# Editing an antibody against a Triparma SCP2 domain-containing protein

The target is an SCP2 domain-containing protein from Triparma: MSNVDAIFLKIKEALISSNGAKLTRKFPGSCKFIVDCKGSTKILRISLKAKPIVVETGGDAEEKSDLVVTCSDDTFVKLFDGSLKPQQAFVKKLIKIKGKMSLAMKLQAVVKGVRMYGTRAKL

The starting antibody Fv, numbered sequentially along each chain: VH: QVQLVQSGAEVKKPGSSVKVSCKASGGSFSSYFISWVRQAPGQGLEWMGGIFPAWGIINYAQKFQGRVTITADESTSTAYMELSSLRSEDTAVYYCARMGTDDSDKEFWGQGTLVTVSS VL: DIQMTQSPSSLSASVGDRVTITCRASQSIDRLLNWYQQKPGKAPKLLIYAADGLESGVPSRFSGSGSGTDFTLTISSLQPEDFATYYCQQDDVFPFTFGQGTKVEIK

This is the structural model for those sequences.
Amino acid sequence: MSNVDAIFLKIKEALISSNGAKLTRKFPGSCKFIVDCKGSTKILRISLKAKPIVVETGGDAEEKSDLVVTCSDDTFVKLFDGSLKPQQAFVKKLIKIKGKMSLAMKLQAVVKGVRMYGTRAKL
Amino acid sequence: QVQLVQSGAEVKKPGSSVKVSCKASGGSFSSYFISWVRQAPGQGLEWMGGIFPAWGIINYAQKFQGRVTITADESTSTAYMELSSLRSEDTAVYYCARMGTDDSDKEFWGQGTLVTVSS
Amino acid sequence: DIQMTQSPSSLSASVGDRVTITCRASQSIDRLLNWYQQKPGKAPKLLIYAADGLESGVPSRFSGSGSGTDFTLTISSLQPEDFATYYCQQDDVFPFTFGQGTKVEIK
Repeated sequence: MSNVDAIFLKIKEALISSNGAKLTRKFPGSCKFIVDCKGSTKILRISLKAKPIVVETGGDAEEKSDLVVTCSDDTFVKLFDGSLKPQQAFVKKLIKIKGKMSLAMKLQAVVKGVRMYGTRAKL
Repeated sequence: QVQLVQSGAEVKKPGSSVKVSCKASGGSFSSYFISWVRQAPGQGLEWMGGIFPAWGIINYAQKFQGRVTITADESTSTAYMELSSLRSEDTAVYYCARMGTDDSDKEFWGQGTLVTVSS
Repeated sequence: DIQMTQSPSSLSASVGDRVTITCRASQSIDRLLNWYQQKPGKAPKLLIYAADGLESGVPSRFSGSGSGTDFTLTISSLQPEDFATYYCQQDDVFPFTFGQGTKVEIK
């Protein structure tokens, strides 16, 4: 299991947990992560707009999301281990953002919530 | 605790400009969205614009486009709102607000700055 | 710009009353709707975020509901400190517009 696959699983577990409702309030929208894994592409799609929360790997590249975040696997790992904030990654051009910038501003809350889930539960 | 401290009240003539400051005490602005909101006497709240330095966001309400400039100085943790070509209808209390990012990082508002425009 | 229309513009109520204030957006804003309380001479105070999320330190008698275009703030049992003006605000799309406000007065 790659580090990216492990993080995708952790995101799913955090979002479907009892804390998922709090994350829905912090990021009420849909987001697609497109992660370049050294020549292959891994995609995670999340939707926090309605209950139940939807978290799915893969999918159609043309499927619309409110926000699309594109980055390398190394950057993706840093976002979710806490060594890099999403806003810092954007300034450094380590992530590419398409879509609603008002939702992009809320990414930190989701990333932190997923990371804190691992801290409390066991990472 | 974070406090947002704004500059003092100002009396201005029509056609001039005003620059209101908003300093974060015990915090910073670079990783936060800062809104500017005004309230004319006896009236409701009016969103003027905002800045998020880390995301490179600067946005102004269309009503103020061309007259308002919002900036932030990370080294001093201070945001600024400058409104030019002042008119009597610009008489208002001007607020800055730092938006929260999560449960541990609350939204804070400045105390407000009264700007009076009169001849 | 998204127009936010509050109703009513004012209301009179007694301590203990259930108070309901509505807010309508001119287009869907999903659940990206905040409610603020403002007392005279004071800055606004955030009560509700994302339509139904209670801000830390806000009493549980305040609740919010709605999605899309129609939103409601409810005070289940009005207290003396709740006499204030209430504003909705959308934070979905710039500019982050406010409603016109609802003044809640003592009967």

All structures here are computer models, and every binding outcome is a prediction drawn from them, not a measurement.

## Round 1: VH Ser31→Lys and Trp55→Ser, VL Asp30→Ser and Phe94→Pro

VH Trp55 lies against target Pro86, Gln87, Phe90, Ile95, Ile97, Ala104 and Met105. VH Ser31 grazes target Gln87, VL Phe94 grazes target Met105, and VL Asp30 sits near the target's like-charged Asp66.

The combination is predicted to be damaging, so the starting antibody remains the working design. No reliable pose emerges. Serine probably leaves tryptophan's largely hydrophobic patch uncovered, though any edit could contribute.

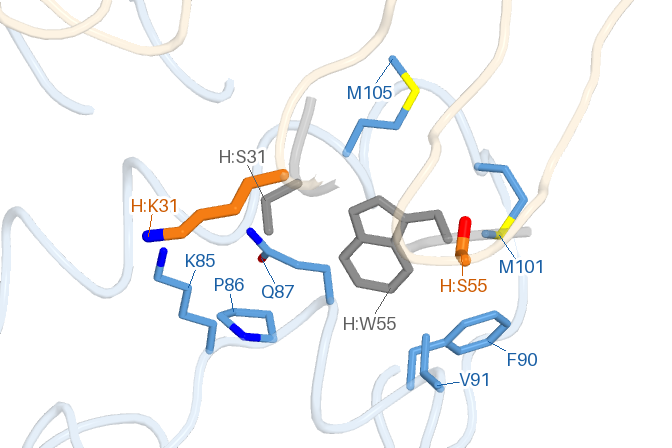
VH Trp55→Ser and Ser31→Lys near target Gln87, Phe90 and Met105, with old side chains gray, new ones orange and target residues blue. These views use one predicted model apiece and draw its polar contacts as dashes; the description keeps to bonds found in a majority of the models.

## Round 2: VH Ser31→Ala, VL Arg31→Tyr and Leu32→Tyr

VL Arg31 hydrogen-bonds to the target backbone at Thr24, Leu48 and Lys49, while VL Leu32 touches target Pro28 and Lys106. VH Ser31 brushes target Gln87.

These edits are also predicted to be damaging and are dropped. The complex is too uncertain to read, but adjacent tyrosines may crowd CDR-L1.

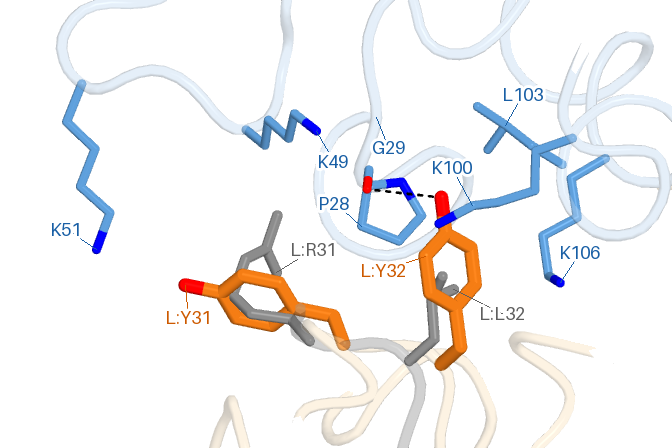
VL Arg31→Tyr and Leu32→Tyr near target Pro28, Lys49 and Lys106.

## Round 3: VH Trp55→Leu, VL Val93→Asp

VH Trp55 covers the patch around target Phe90, and VL Val93 skims target Ser102.

Predicted to be advantageous, this pair enters the working design. Leucine retains target Phe90, Ala104 and Met105, and VL Asp92 gains a backbone hydrogen bond to target Lys100. VL Asp30 no longer sits near target Asp66, possibly easing repulsion, but the contacts do not clearly explain the gain.

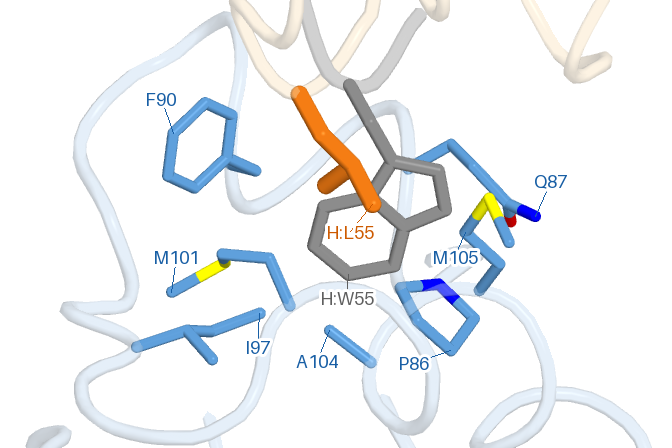
VH Trp55→Leu near target Phe90, Ala104 and Met105.

## Round 4: VH Asp103→Tyr, VL Asp91→Trp and Phe96→Gln

VH Asp103 forms salt bridges with target Lys22 and Lys26, and VL Asp91 with target Lys106. VL Phe96 rests against target Ser102 and Met105.

The set is predicted to be severely damaging and is discarded. The model cannot settle on a pose, plausibly because bulky neutral rings replace the lysines' acidic partners.

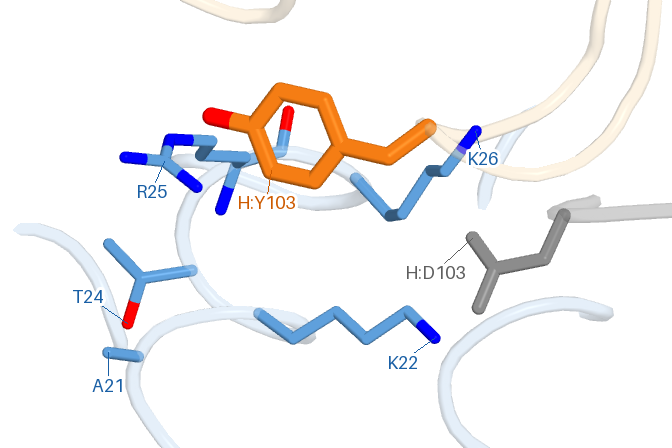
VH Asp103→Tyr near target Lys22 and Lys26.

## Round 5: VH Phe52→Ile and Leu55→Ile, VL Asp52→Thr

VH Phe52 and Leu55 both contact target Met105, and VL Asp52 pairs with target Arg25.

The working design stays, as this trio is predicted to be very damaging. With no trustworthy pose, both the lost charge pair and a poor fit of the branched isoleucines are suspects.

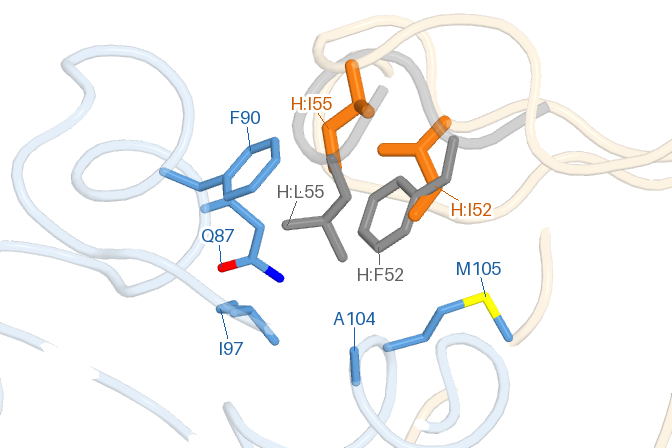
VH Leu55→Ile and Phe52→Ile near target Phe90 and Met105.

## Round 6: VH Phe52→Tyr and Asp102→Gln

VH Phe52 leans on target Met105, while VH Asp102 in CDR-H3 salt-bridges to target Lys112.

This pair is predicted to be highly damaging and is not kept. Its placement is uncertain. Glutamine cannot form the salt bridge, and tyrosine's hydroxyl may suit nonpolar surroundings poorly.

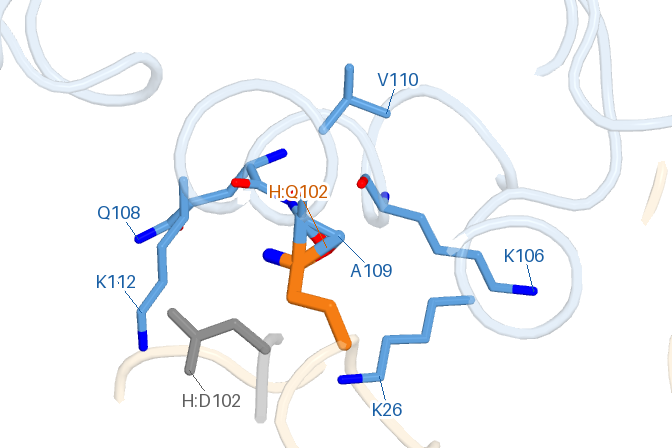
VH Asp102→Gln near target Gln108 and Lys112.

## Round 7: VH Leu55→Trp, VL Asp30→Phe

VH Leu55 touches target Phe90, Ala104 and Met105. VL Asp30 only just reaches target Lys49.

Together the edits are predicted to be advantageous, and both carry forward. Tryptophan additionally reaches target Pro86, Gln87, Ile97 and Leu107, while phenylalanine settles against target Thr24, Pro28, Leu48 and Lys49. Burying more surface probably helps, although round 3 cautions against crediting tryptophan alone.

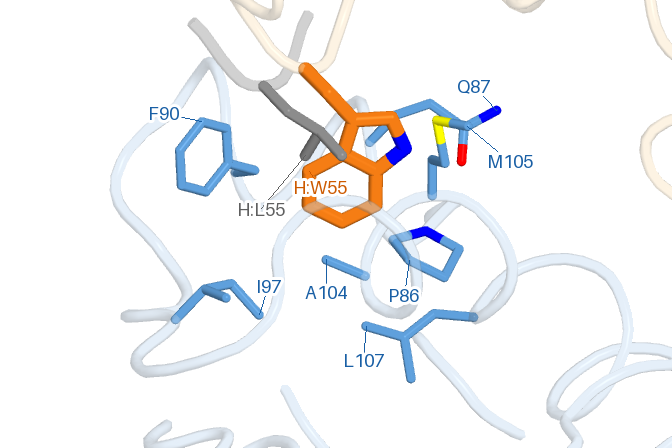
VH Leu55→Trp near target Pro86, Phe90, Ile97 and Leu107.

## Round 8: VH Ser28→Thr, VL Arg31→Tyr and Leu32→Gln

VL Arg31 now sits near another positive charge, target Arg25. VL Leu32 contacts target Pro28, and VH Ser28 has no steady partner.

The working design takes all three, a change predicted to be advantageous. Tyrosine lies against target Arg25, presumably relieving repulsion. Glutamine keeps the proline contact and hydrogen-bonds to target Lys106 and the Arg25 backbone. VL Tyr31 also appeared in round 2, so its context seems to matter.

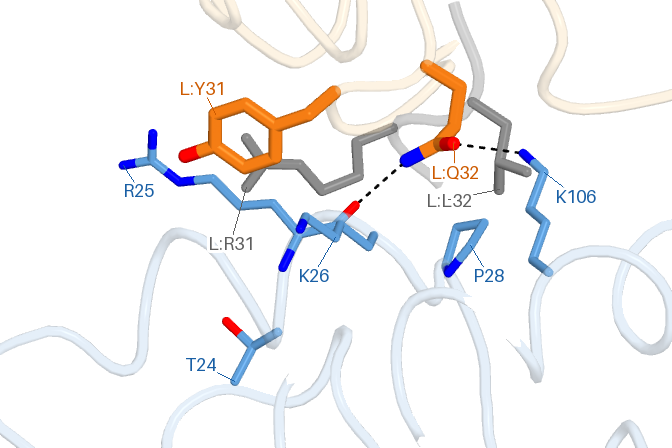
VL Leu32→Gln and Arg31→Tyr near target Arg25, Pro28 and Lys106.

## Round 9: VH Trp55→Leu, Asp102→Gln and Ser104→Asp, VL Asp91→Glu

VH Trp55 fills its hydrophobic patch, VH Asp102 and Ser104 engage target Lys112, and VL Asp91 pairs with target Lys106.

The result is predicted to be severely damaging and is set aside. The pose shifts, leucine retains only target Met105, and those lysine interactions vanish. Leucine was part of a gain in round 3, so the polar edits look more suspect.

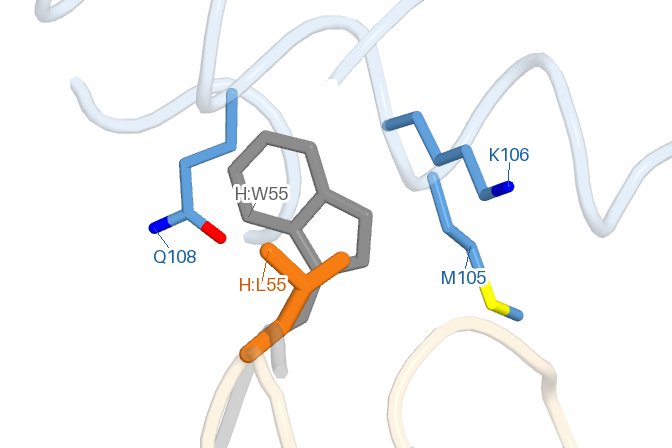
VH Trp55→Leu near target Met105, Lys106 and Gln108.

## Round 10: VH Phe33→Tyr and Ala54→Ser, VL Asp93→Tyr

VH Phe33 contacts target Met105, VH Ala54 meets target Gln87, and VL Asp93 rests against target Lys100.

Predicted to be very damaging, these edits go no further. No dependable pose shows why, though the added VH hydroxyls may be costly to bury.

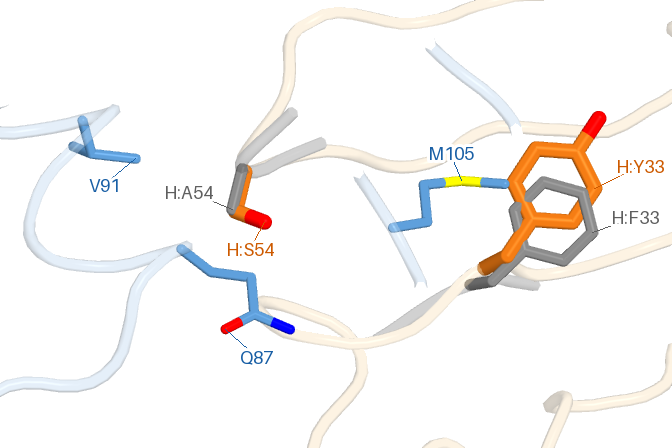
VH Ala54→Ser and Phe33→Tyr near target Gln87, Val91 and Met105.

## Round 11: VH Ser31→Arg and Phe33→Tyr, VL Tyr31→Arg and Asp91→Glu

VH Ser31 makes a backbone hydrogen bond with target Gln87, and VH Phe33 touches target Met105. VL Tyr31 flanks target Arg25, and VL Asp91 pairs with target Lys106.

This variant is rejected, since it is predicted to be highly damaging. VH Tyr33 keeps the methionine contact, but both arginines make only glancing contact and glutamate loses the salt bridge. Extra positive charge probably suits these basic surroundings poorly.

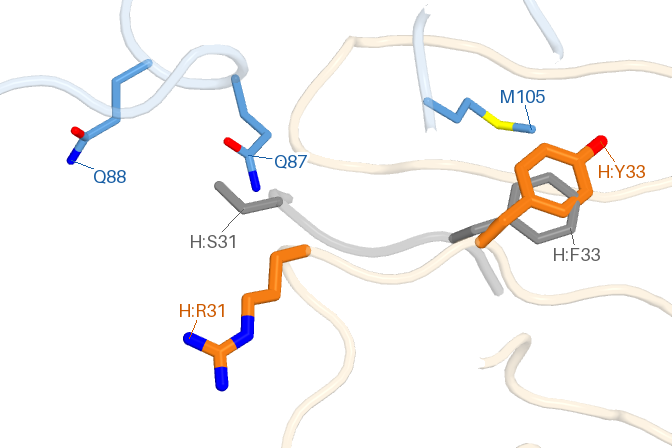
VH Ser31→Arg and Phe33→Tyr near target Gln87, Gln88 and Met105.

## Round 12: VH Ser31→Asp, Ile58→Leu and Met99→Lys, VL Phe30→Tyr

VH Ser31 bonds to target Gln87, while VH Ile58 and Met99 lack steady contacts. VL Phe30 lies against target Arg25, Pro28 and Lys49.

The set is predicted to be advantageous and joins the working design. Aspartate salt-bridges to target Lys85 and hydrogen-bonds to target Gln88, while lysine reaches target Met105. Tyrosine preserves the ring contacts and adds a hydrogen bond to the target's Leu48 backbone. These additions may share the credit.

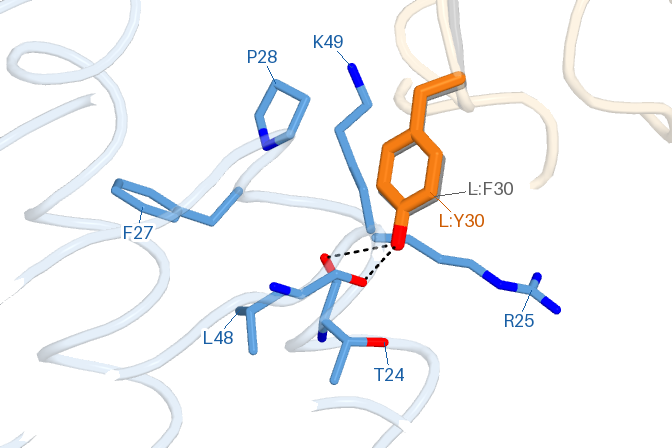
VL Phe30→Tyr near target Arg25, Pro28, Leu48 and Lys49.

## Round 13: VL Tyr30→Arg and Asp52→Glu

VL Tyr30 nestles among target Arg25, Pro28, Leu48 and Lys49, and VL Asp52 pairs with that arginine.

The pair is predicted to be severely damaging, leaving the working design unchanged. Glutamate preserves the salt bridge, but the new arginine retains only target Pro28. Trading a ring for positive charge here is the likelier problem.

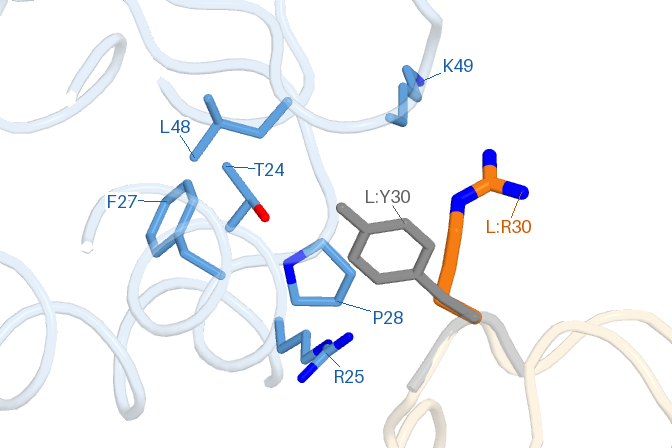
VL Tyr30→Arg near target Arg25, Pro28 and Lys49.

## Round 14: VH Ile57→Arg, VL Tyr31→Glu

VH Ile57 contacts target Met101 and Met105, while VL Tyr31 borders target Arg25.

Neither edit is kept, as together they are predicted to be very damaging. The pose moves, arginine loses target Met105, and glutamate finds no steady partner despite the basic surroundings. Close packing may matter more than charge at these positions.

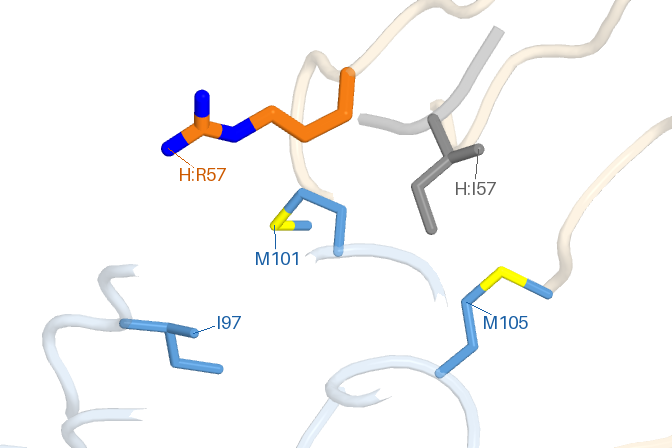
VH Ile57→Arg near target Ile97, Met101 and Met105.

## Round 15: VH Asp31→Ser and Asp102→Phe, VL Asp92→Ser

VH Asp31 and Asp102 form salt bridges with target Lys85 and Lys112, respectively. VL Asp92 makes only light contacts.

Removing these acids is predicted to be highly damaging, so they stay. Phenylalanine spreads across target Leu23, Lys26, Ala109, Lys112 and Gly113, and new salt bridges form elsewhere. These apparently cannot replace the original ones, though the contacts alone do not explain so large a loss.

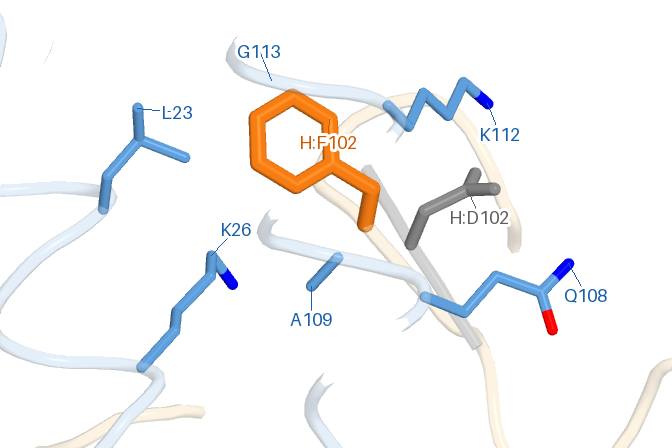
VH Asp102→Phe near target Leu23, Lys26, Ala109 and Lys112.

## Round 16: VH Asp31→Phe and Lys99→Asp

VH Asp31 engages target Lys85 and Gln88, and VH Lys99 touches target Met105.

This combination, predicted to be severely damaging, is dropped. Phenylalanine meets target Gln87 and Gln88 but cannot form the salt bridge, and the short aspartate makes no steady contact. Either loss could be responsible.

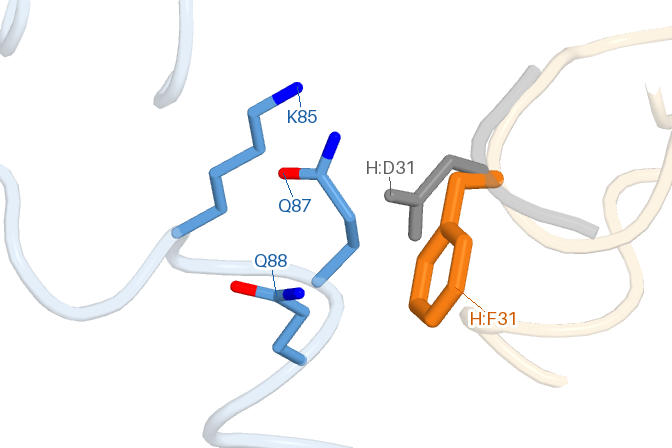
VH Asp31→Phe near target Lys85, Gln87 and Gln88.

## Round 17: VH Phe33→Ser, VL Tyr30→Phe and Asp52→Arg

VH Phe33 contacts target Met105, VL Tyr30 bonds to the target's Leu48 backbone, and VL Asp52 pairs with target Arg25.

The edits are predicted to be very damaging and are discarded. No convincing pose appears. Earlier working designs carried VL Phe30, so suspicion falls on the lost VH ring and on placing arginine opposite arginine.

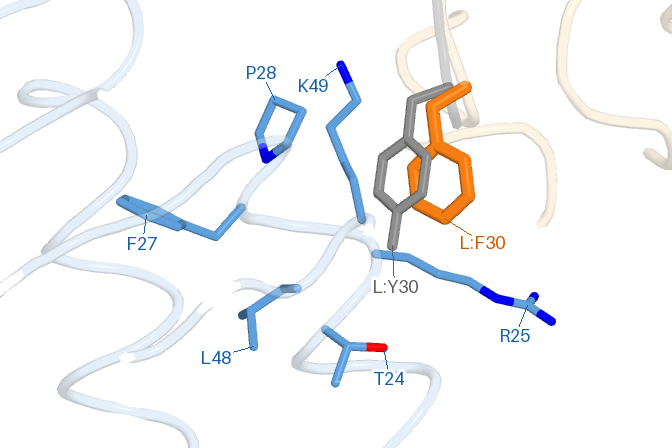
VL Tyr30→Phe near target Arg25, Pro28 and Leu48.

## The final design

The best design is the one from round 12: VH: QVQLVQSGAEVKKPGSSVKVSCKASGGTFSDYFISWVRQAPGQGLEWMGGIFPAWGILNYAQKFQGRVTITADESTSTAYMELSSLRSEDTAVYYCARKGTDDSDKEFWGQGTLVTVSS VL: DIQMTQSPSSLSASVGDRVTITCRASQSIYYQLNWYQQKPGKAPKLLIYAADGLESGVPSRFSGSGSGTDFTLTISSLQPEDFATYYCQQDDDFPFTFGQGTKVEIK

It carries VH Ser28→Thr, Ser31→Asp, Ile58→Leu and Met99→Lys, plus VL Asp30→Tyr, Arg31→Tyr, Leu32→Gln and Val93→Asp. These edits are collectively predicted to be strongly advantageous over the start, and the interface is modeled with confidence.

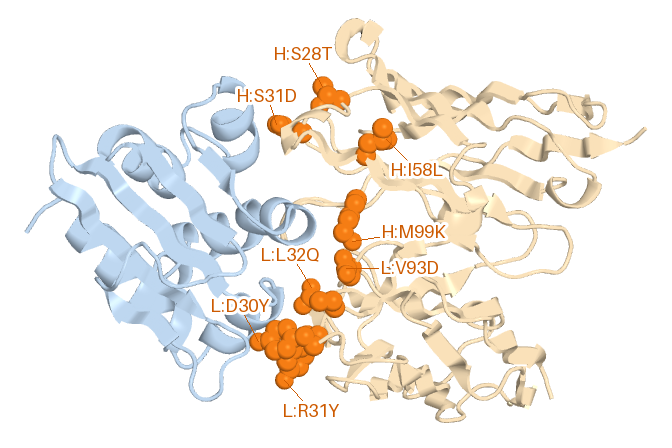
The whole final complex, with the target pale blue, the binder pale orange and side chains that differ from the start as orange spheres.

## What this target wants from a binder

Because the edits came in groups, individual preferences are inferences. The predictions favor hydrophobic cover around target Phe90 and Met105: tryptophan at VH 55 (or leucine, with less reach), phenylalanines at VH 33, VH 52 and VL 96, and isoleucine at VH 57.

Around that core, they favor aspartates at VH 31, VH 102, VH 103 and VL 52, facing target Lys85, Lys112, Lys26 and Arg25, respectively, and at VL 91 beside target Lys106. Near target Arg25 and Pro28, they favor aromatic rings at VL 30 and 31, with a hydrogen-bonding glutamine at VL 32.

They disfavor shrinking the core's side chains to serine, adding hydroxyls to its VH phenylalanines, replacing the paired aspartates with neutral residues, and placing arginine opposite the target's basic patches.